# Reading a Charged, Greasy Helical Face: A Nanobody Against an HPr Domain

The binder covers a patch formed by two helices and a nearby loop, where greasy side chains sit among acids and lysines. The patch belongs to an HPr domain-containing protein from Spirochaetota; HPr proteins are best known as small phosphocarriers in bacterial sugar uptake. The binder is a nanobody, a single antibody domain with three variable loops (CDR1 to CDR3) on a framework. Everything below, structures and rankings alike, is computed by a structure prediction model, and no experiment has tested it.

Target sequence: MVKGTARVTNTKGIHARPSAEIALFAKSVKSTIVLNYDGKTSNPINVLQTIVLEMFEGSEIEIVVTGEDEVEVLEKMKMLISKKYDFA

Starting binder sequence: QVQLVESGGGLVQSGDSLRLSCTASGRTSSINDMGWYRQAPGKRRELVADIERDGRTGYADSVKGRFTISRDNTKDTVYLQMNSLKPEDTAVYYCNAQSISEAKFYWGKGTQVTVSS

Predicted starting complex, target first:
């Protein structure tokens, strides 16, 4: 089990489209992933759970990963959460 | 089956530049993302930069503004231009490719980058 944090930089936050991209990645790995923010928890495979975290620009998200490749999956999750999705 | 081959590592001085390249071969049509991880002695492997097939990039905070990742999909090759290198960038750099459909990470053997002060 490894833990890390990432800050949301996307201007519109982690809305439906970023959540769907994160879910696609999360479904493609063997590790179990948990996102924690503001007392709420999400399994990022579930797009709706991720949207209801209400991660806005500047949110600091805790990421917990357990499994094979947990270190690499954590690093990729940090990148996906901090990525810019909206360019205008 | 995908094989990744890195090149471009070496010993340089602080402030110097290096360019890494990595070419994928084999069943490369399944590759979605490519990128670079690095690992310094005694530290966990960290993601430095990645690039999606459509060209969208991501960078670790420690390298933003200094490193640039790019990708040539016709050659299945990813590049990492590393400028303003610091001793803290010293690590083995590993090329990575991800296949969503295969649920698999592919790894190169790594190339050493050493930055002396």
């Amino acid at each position: 089990m490894v833990k890390g944090t990432a800050r949301v930089t996307n201007t519109k936050g982690i809305h439906a489209r970023p959540s769907a991209e994160i879910a696609l990645f999360a479904k493609s790995v063997k590790s179990t992933i948990v996102l924690n923010y503001d007392g709420k928890t999400s399994n990022p495979i579930n797009v709706l759970q991720t949207i209801v975290l209400e991660m806005f620009e500047g949110s600091e998200i805790e990421i917990v990963v357990t499994g094979e490749d947990e270190v690499e999956v954590l690093e990729k999750m940090k990148m996906l959460i901090s990525k810019k999705y909206d360019f205008a | 089956q995908v094989q990744l081959v890195e090149s471009g590592g070496g010993l340089v001085q602080s402030g110097d530049s290096l360019r890494l390249s990595c070419t994928a071969s084999g069943r490369t049509s399944s590759i979605n993302d490519m990128g670079w991880y690095r690992q310094a002695p005694g530290k966990r492997r960290e993601l430095v930069a990645d690039i999606e097939r459509d060209g969208r990039t991501g960078y670790a905070d420690s390298v933003k503004g200094r490193f640039t990742i790019s990708r040539d999909n016709t050659k299945d090759t990813v590049y990492l231009q590393m400028n303003s290198l610091k001793p803290e960038d010293t690590a083995v750099y590993y090329c990575n490719a991800q296949s969503i459909s295969e649920a698999k990470f592919y790894w190169g053997k790594g190339t050493q980058v050493t930055v002396s002060s």

Residues are numbered sequentially along each chain, so binder numbers may differ from standard antibody schemes.

On the target, Glu21, Leu24, Phe25 and Ser28 lie on one helix, Glu72, Glu75, Lys76 and Met79 on the other, and Lys83 and Tyr85 in the loop. In the starting model, the binder's CDR1 residue Asp33 forms a salt bridge with Lys76. In CDR2, Asp50 pairs with Lys76 and Lys83, Glu52 pairs with Lys83 but sits near the like-charged Glu21, and Arg56 pairs with Glu21. CDR3 covers the greasy part: Gln98 lies against Phe25, Ile100 against Leu24, and Phe105 against Phe25. Framework residues Tyr37, Arg45 and Leu47 line the second helix.

Each round applies one or more substitutions to the parent, the best-ranked design so far. A variant that ranks better becomes the next parent; otherwise the parent stays.

## Round 1: D50R, E52R, R56K, Y59H

Four CDR2 substitutions, D50R, E52R, R56K and Y59H, go into the starting design together, and the result ranks far worse. In the parent, Asp50 and Glu52 both form salt bridges with target lysines, Arg56 pairs with Glu21, and Tyr59 only grazes Met79. For the variant, the model finds no placement it can trust, so there are no new contacts to read. A likely factor is charge: arginines at 50 and 52 set positive against the positive Lys76 and Lys83. The four are not separated, and the starting design remains the parent.

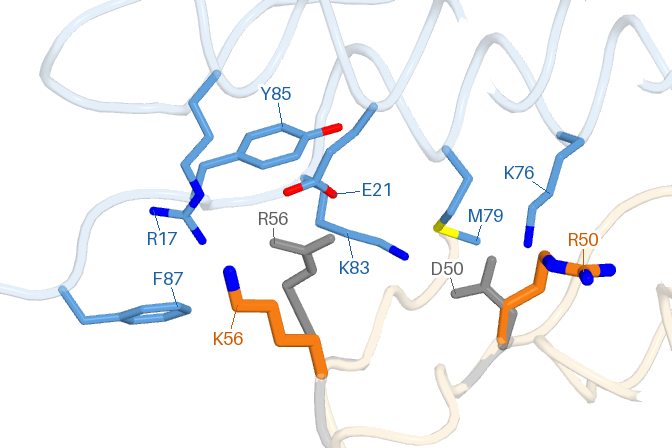
Close-up of D50R and R56K, with old side chains gray, new ones orange and target residues, including Glu21, Lys76 and Lys83, blue; the variant is laid onto the earlier design's pose. Dashes in these pictures mark polar contacts in a single prediction; a bond that most other predictions lack is treated as absent in the text.

## Round 2: D33L, Y59E, Q98R, A103Y

D33L in CDR1, Y59E in CDR2, and Q98R and A103Y in CDR3 are predicted, as a set, to diminish binding by a large margin. The parent's Asp33 holds Lys76 by a salt bridge, Gln98 lies on Phe25 and hydrogen-bonds to Ser28, and small Ala103 rests on Ser28. Again the variant has no dependable modelled position. Leucine at 33 cannot pair with Lys76, which may be part of the cost, but the blame cannot be divided among four changes. The starting design is still the parent.

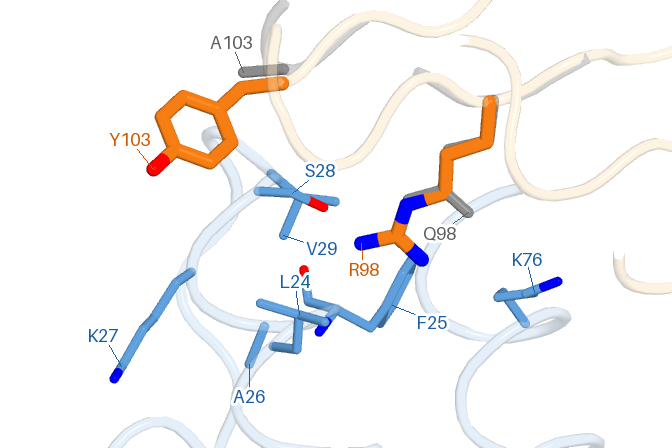
Close-up of Q98R and A103Y near the target's Phe25, Lys27 and Ser28, with the variant laid onto the earlier design's pose.

## Round 3: E52S, R56P, Q98L, I100Q

This round combines E52S and R56P in CDR2 with Q98L and I100Q in CDR3, and the variant ranks better than the starting design. Ser52 hydrogen-bonds to both Glu21 and Lys83, where Glu52 had a salt bridge to Lys83 and an uncomfortable neighbor in Glu21. Pro56 gives up Arg56's salt bridge yet still rests on Lys83 and Tyr85. Leu98 lies against Leu24 and Phe25, and Gln100 keeps Leu24 but leaves Ser28. One plausible gain is a nonpolar side chain at 98 facing two nonpolar target residues, though the set does not show which change matters. All four substitutions carry forward into the new parent.

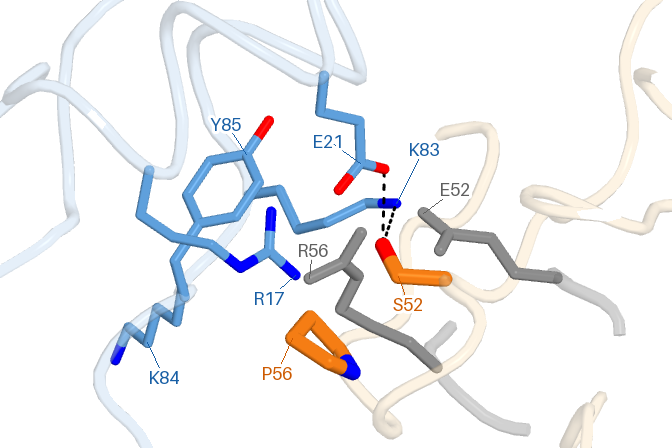
Close-up of R56P and E52S beside the target's Glu21, Lys83 and Tyr85.

## Round 4: L98W

The single substitution L98W, in CDR3, ranks far worse than the parent. Leu98 touches Leu24 and Phe25; Trp98 keeps Phe25, loses Leu24 and reaches Ser28 instead. Contacts change elsewhere too: Asn32 leaves Leu24 and Asp50 leaves Met79, while Tyr37 gains a hydrogen bond to the backbone of Glu72. The likeliest reading is size, with tryptophan too bulky for the space leucine fills. Leu98 stays.

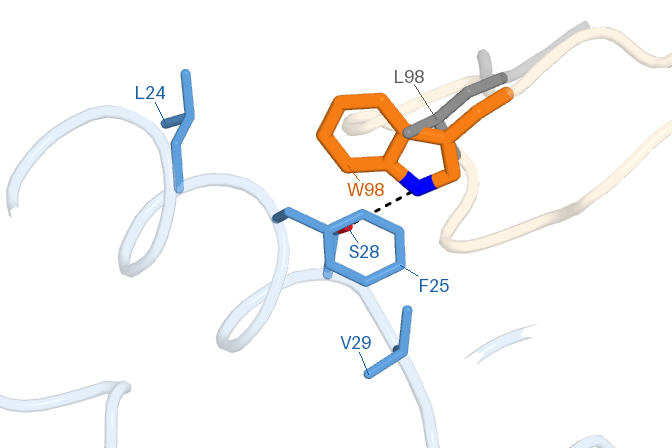
Close-up of L98W near the target's Leu24, Phe25 and Ser28, with the old binder laid onto the new pose.

## Round 5: P56G

With P56G, a lone change in CDR2, the design is predicted to bind less well, and the loss is plain rather than large. Pro56 rests on Lys83 and Tyr85 in the target's loop. Gly56 makes only glancing contact with Lys83, Lys84 and Phe87. Glycine has no side chain to cover that loop, which probably accounts for the drop. The parent keeps Pro56.

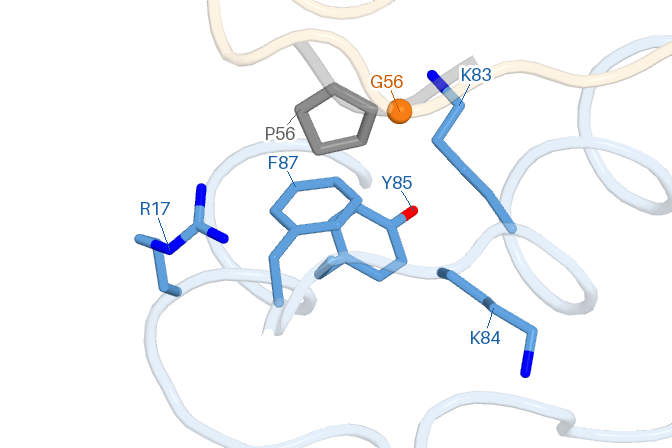
Close-up of P56G beside the target's Lys83, Lys84 and Tyr85.

## Round 6: L98F

L98F puts a different aromatic ring at the CDR3 position tried in round 4, and it too ranks far worse than the parent. Phe98 stays on Phe25 but trades Leu24 for Ser28 and Val29, and the whole binder shifts on the target. Asn32 again loses Leu24, while Tyr37 gains contacts on the second helix. As with tryptophan, a ring larger than leucine's side chain seems to fit poorly here. The parent is unchanged.

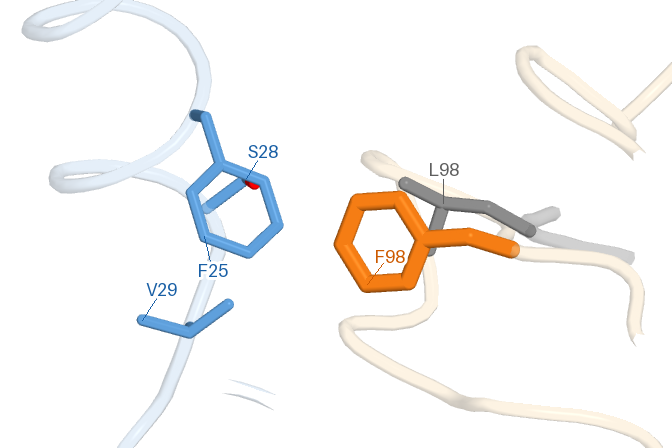
Close-up of L98F near the target's Phe25, Ser28 and Val29, with the old binder laid onto the new pose.

## Round 7: D33K, S52T, Y59S, Q100L

Here D33K, S52T, Y59S and Q100L touch all three variable loops at once, and binding is predicted to diminish greatly. In the parent, Asp33 pairs with Lys76 despite lying close to Glu21, Ser52 hydrogen-bonds to Glu21 and Lys83, Tyr59 skims Met79, and Gln100 lies on Leu24. The model cannot place the variant reliably. Lysine at 33 would meet Lys76 with like charge, a possible cause, but nothing here isolates it. None of the four is kept.

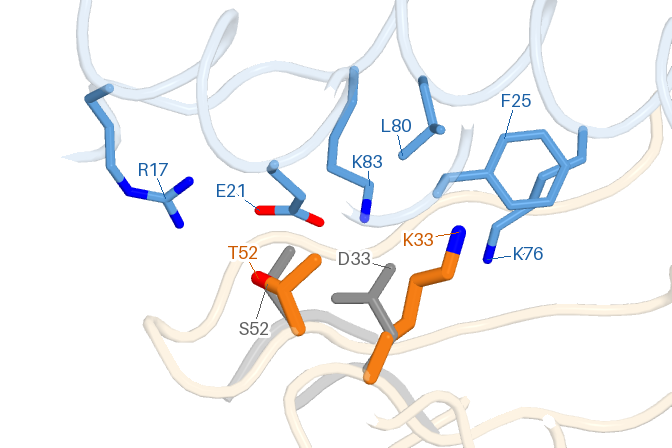
Close-up of D33K and S52T near the target's Glu21, Lys76 and Lys83, with the variant laid onto the earlier design's pose.

## Round 8: D54I

D54I, a single CDR2 substitution, ranks far worse than the parent. Asp54 forms a salt bridge with the target's Arg17 while sitting near the like-charged Glu21; Ile54 keeps no lasting contact with the target. Nearby, Asp50 loses its salt bridge to Lys83 and Ser52 its hydrogen bond to Glu21. A greasy side chain probably suits this charged corner badly. Asp54 is retained.

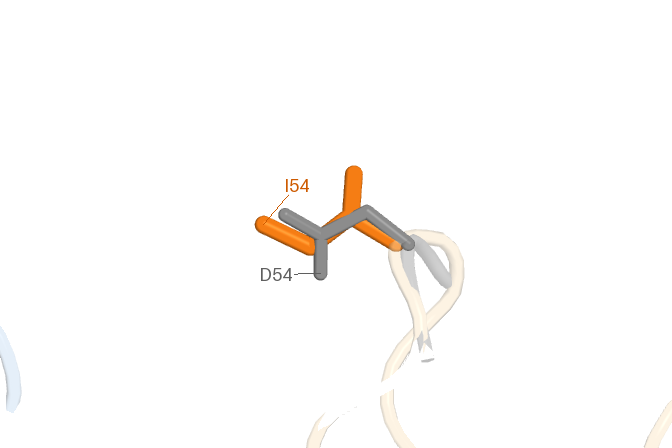
Close-up of D54I, with the old binder laid onto the new pose and no target residue close enough to be drawn.

## Round 9: D33E, D50F, S52W, L98I

The set D33E, D50F, S52W and L98I spans all three loops and comes out far worse than the parent. Two of the changes look mild on paper: glutamate keeps aspartate's charge, and isoleucine is leucine's close relative. The other two are drastic, since Asp50 pairs with Lys76 and Lys83 and Ser52 hydrogen-bonds to Glu21 and Lys83. No trustworthy arrangement emerges for the variant. Phenylalanine cannot replace Asp50's salt bridges, which may contribute, but the four effects stay tangled. The parent stands.

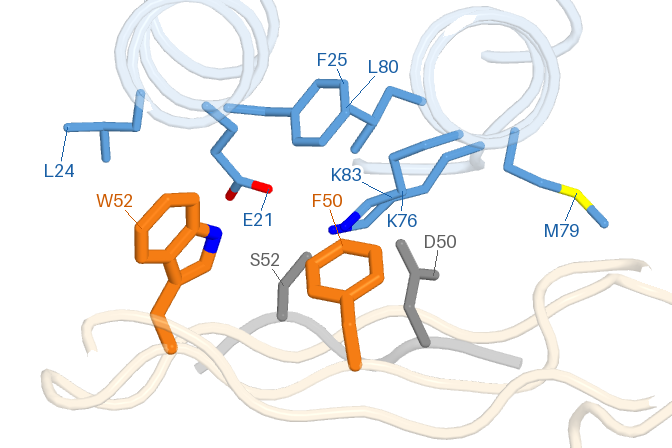
Close-up of D50F and S52W near the target's Glu21, Lys76, Met79 and Lys83.

## Round 10: Y59H

Y59H, made alone at the edge of CDR2, is predicted to boost binding. The side chain's own contact hardly changes, since His59, like Tyr59, only skims Met79. The one gain is at a distance, where the backbone of Ala103 in CDR3 now hydrogen-bonds to Ser28. These contacts do not really explain the improvement. His59 joins the parent, alongside Ser52, Pro56, Leu98 and Gln100.

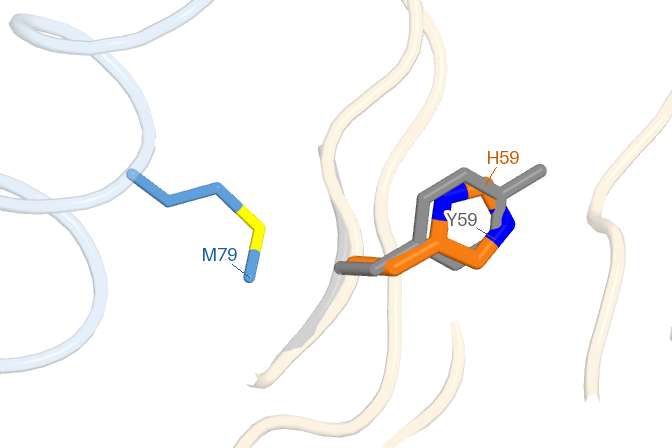
Close-up of Y59H beside the target's Met79.

## Round 11: D33P, P56I, L98F, K104R

D33P, P56I, L98F and K104R are made together, and the variant falls far below the parent. The side chains replaced are Asp33, paired with Lys76; Pro56, on Lys83 and Tyr85; Leu98, on Leu24 and Phe25; and Lys104, which grazes Ser28. The variant gets no believable modelled pose. L98F alone ranks far worse in round 6, on an earlier parent, so it may account for much of this loss; the other three remain unjudged. No substitution carries over.

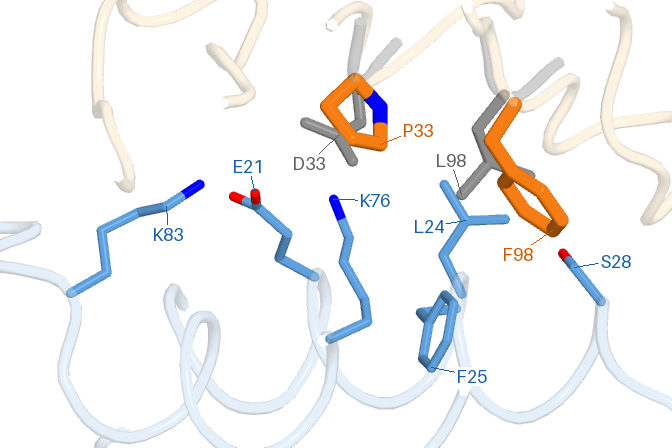
Close-up of L98F and D33P near the target's Leu24, Phe25 and Lys76, with the variant laid onto the earlier design's pose.

## Round 12: D54N

D54N leaves the ranking about where it was, so the parent is not replaced. Asn54 loses the salt bridge with Arg17 and merely brushes that residue, but it also removes a negative charge from beside Glu21. Set against the isoleucine of round 8, this suggests that position 54 needs a polar side chain more than it needs the charge itself.

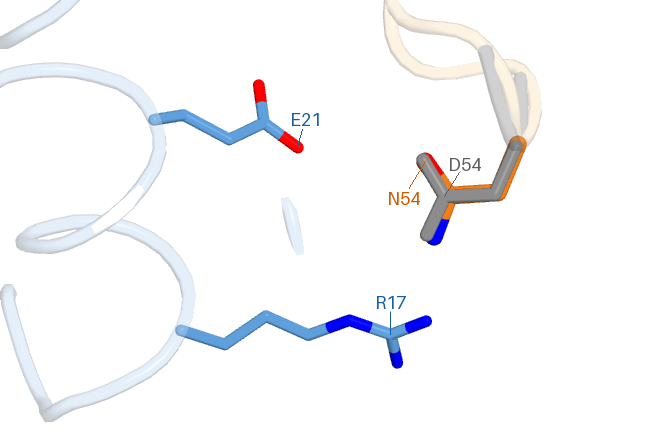
Close-up of D54N beside the target's Arg17 and Glu21.

## Round 13: L98W

L98W returns, this time on the parent that carries His59, and it again ranks far worse. The local change repeats: Trp98 holds Phe25, drops Leu24 and meets Ser28. Ser52 also loses its hydrogen bond to Glu21, and Asp54 its salt bridge with Arg17. Tryptophan's bulk remains the simplest explanation, and His59 does not rescue it. Leu98 stays in the parent.

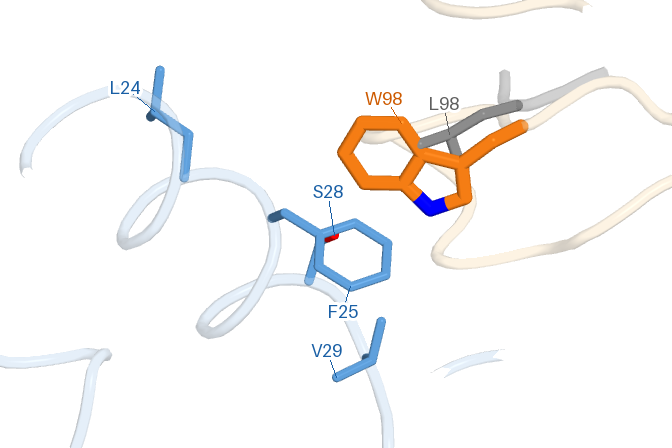
Close-up of L98W near the target's Leu24, Phe25 and Ser28, with the old binder laid onto the new pose.

## Round 14: P56S, H59Y, L98Y, K104R

P56S, H59Y, L98Y and K104R form this set, with H59Y undoing the change from round 10, and binding is predicted to diminish sharply. Ser56 hydrogen-bonds to Lys83 but no longer rests on Tyr85. Tyr98 touches Phe25 and hydrogen-bonds to Ser28, both side chain and backbone, yet loses Leu24. Arg104 has no steady partner, and the binder shifts as a whole. Another large ring at 98 is a likely contributor, even with its new hydrogen bonds, though the set cannot prove it. The parent is kept intact.

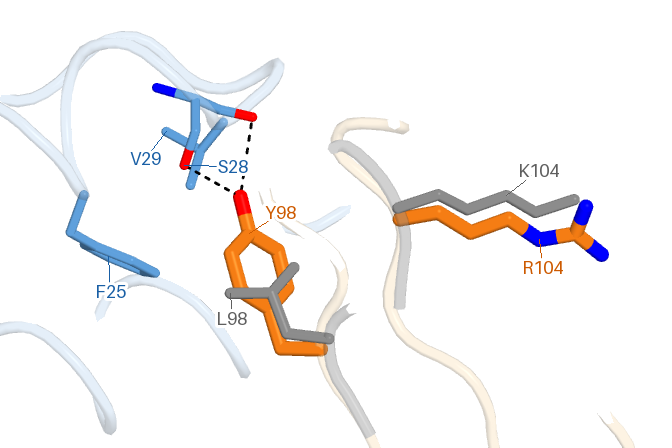
Close-up of L98Y and K104R near the target's Phe25, Ser28 and Val29, with the old binder laid onto the new pose.

## Round 15: L98M

L98M, a swap of one flexible nonpolar side chain for another, ranks far worse than the parent. Met98 keeps both Leu24 and Phe25 and adds Ser28, while the backbone hydrogen bond from Ala103 to Ser28 disappears. On contacts alone, so large a drop is not explained. Methionine's greater length may disturb the fit, but that is tentative. Leucine holds its place.

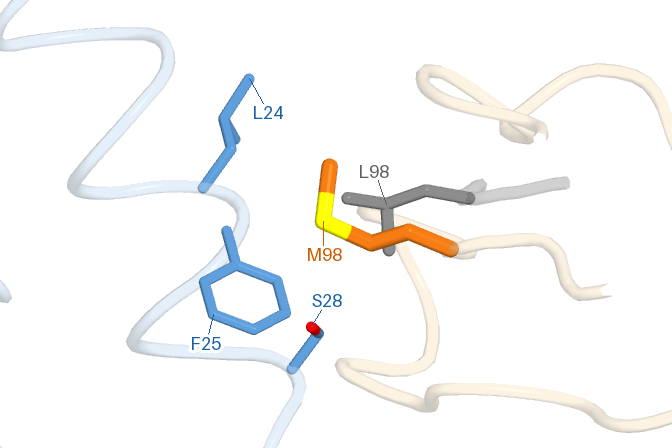
Close-up of L98M near the target's Leu24, Phe25 and Ser28.

## Round 16: F105L

F105L, near the end of CDR3, ranks better than the parent. Phe105 lies against Phe25, Ser28 and Val29, whereas the smaller Leu105 only skims the same three. Ala103 shifts its attention, losing the backbone hydrogen bond to Ser28 and settling on Lys27. Fewer close contacts with a better ranking is a puzzle the contact list does not solve. Leu105 enters the parent.

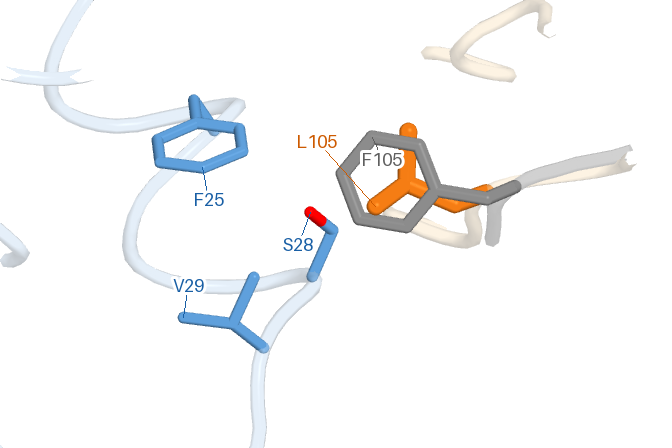
Close-up of F105L near the target's Phe25, Ser28 and Val29.

## Round 17: D33A, S52D, P56S, K104R

Together, D33A, S52D, P56S and K104R are predicted to weaken binding greatly against the new parent. They replace Asp33's salt bridge with Lys76, Ser52's hydrogen bonds to Glu21 and Lys83, Pro56's cover over Lys83 and Tyr85, and Lys104's light touch on Ser28. The model offers no position for the variant that can be relied on. S52D would bring a negative charge back toward Glu21, one possible penalty among four unseparated changes. All are dropped.

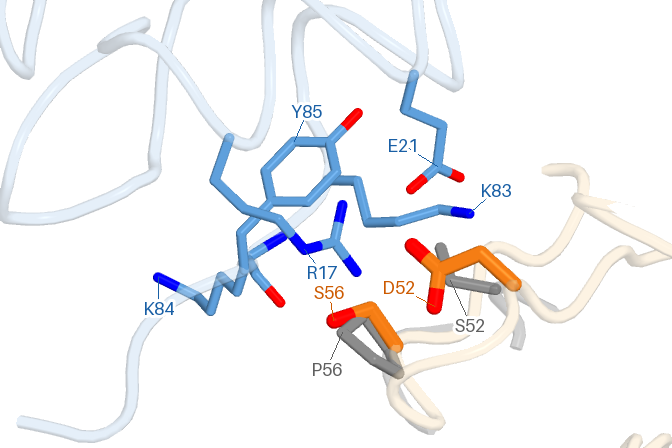
Close-up of S52D and P56S near the target's Glu21, Lys83 and Tyr85, with the variant laid onto the earlier design's pose.

## Round 18: S52N, P56G, G58A, L98F

S52N, P56G and G58A in CDR2 join L98F in CDR3, and the combination ranks far worse than the parent. Gly58 had only brushed Met79 and Lys83; the other three positions all held firmer contacts. Once more the variant cannot be placed with any assurance. On earlier parents, P56G alone ranks worse and L98F alone far worse, so those two probably weigh here, while S52N and G58A stay untested on their own. The parent remains as it was.

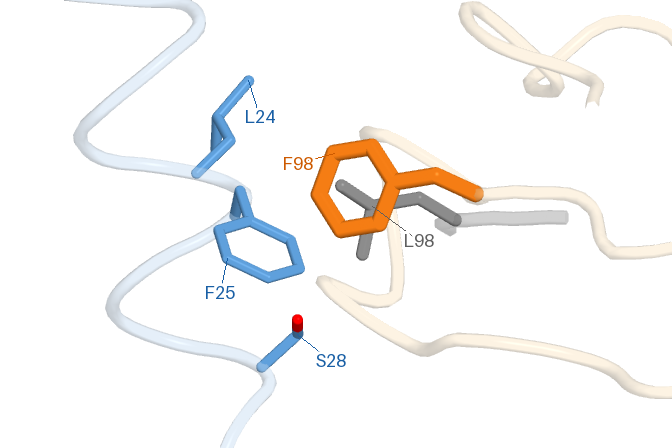
Close-up of L98F near the target's Leu24, Phe25 and Ser28.

## Round 19: D33P, D50F, S52V, T57G

D33P in CDR1 and D50F, S52V and T57G in CDR2 give a variant that ranks far worse than the parent. This one does have a readable pose, but a shifted one. Pro33 sits on Ser28 and Val29, Phe50 on Phe25, Lys76, Met79 and Leu80, and Val52 on Phe25 and Ser28, while Gly57 hydrogen-bonds through its backbone to Lys83. Gone are the salt bridges from positions 33 and 50, and Arg45's with Glu72. Greasy contact seems a poor exchange for paired charges here, though the four changes act together. The parent does not change.

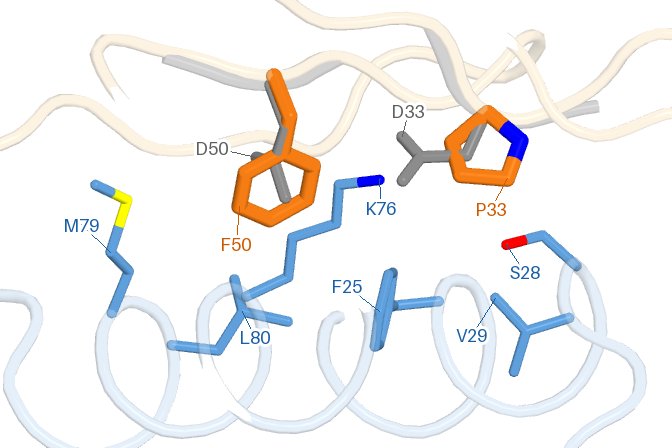
Close-up of D50F and D33P near the target's Phe25, Lys76 and Met79, with the old binder laid onto the new pose.

## The Best Design and What This Target Wants

The best design is the parent from round 16. It carries E52S, R56P, Y59H, Q98L, I100Q and F105L, and it ranks far better than the starting design.

Final binder sequence: QVQLVESGGGLVQSGDSLRLSCTASGRTSSINDMGWYRQAPGKRRELVADISRDGPTGHADSVKGRFTISRDNTKDTVYLQMNSLKPEDTAVYYCNALSQSEAKLYWGKGTQVTVSS

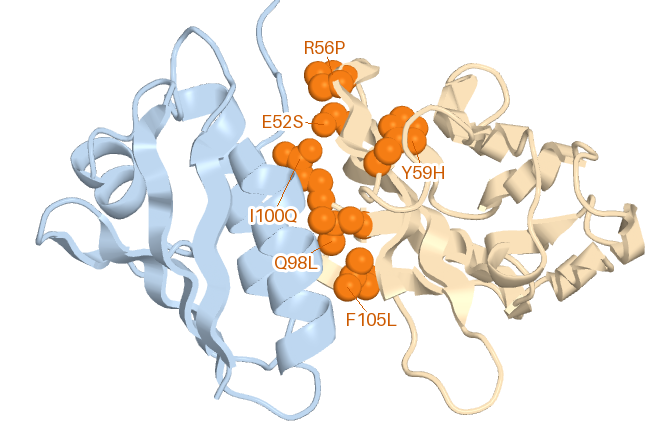
The whole final complex, with the target pale blue, the binder pale orange and the side chains that differ from the start shown as orange spheres.

The clearest lesson concerns position 98, which faces Leu24 and Phe25. The predictions favor leucine: tryptophan, phenylalanine and methionine each rank far worse alone, and tyrosine and isoleucine fail only in mixed sets. Larger side chains are best avoided there, even when they add contacts.

Opposite Lys76 and Lys83, the predictions favor keeping the acids Asp33 and Asp50. Every set that replaces either ranks far worse, but neither was tested alone, so this is a consistent pattern rather than proof. Near Arg17 and Glu21, position 54 accepts aspartate or asparagine and not isoleucine, so a polar side chain is the safer choice.

Over the loop at Lys83 and Tyr85, proline at 56 is favored over glycine; serine and isoleucine appear only in losing sets. Ser52, which bridges Glu21 and Lys83, arrived in a winning set, and its replacements were never isolated. The same doubt covers Gln100 on Leu24.

His59 and Leu105 each help when introduced alone, although their contacts do not show why. On the framework, Arg45 with Glu72 and Leu47 along the second helix form a base that no round altered directly. Overall, the predictions favor a compact greasy contact at Leu24 and Phe25, framed by acids facing the lysines, and they warn against bulk at 98 and against trading charged or polar CDR2 residues for greasy ones.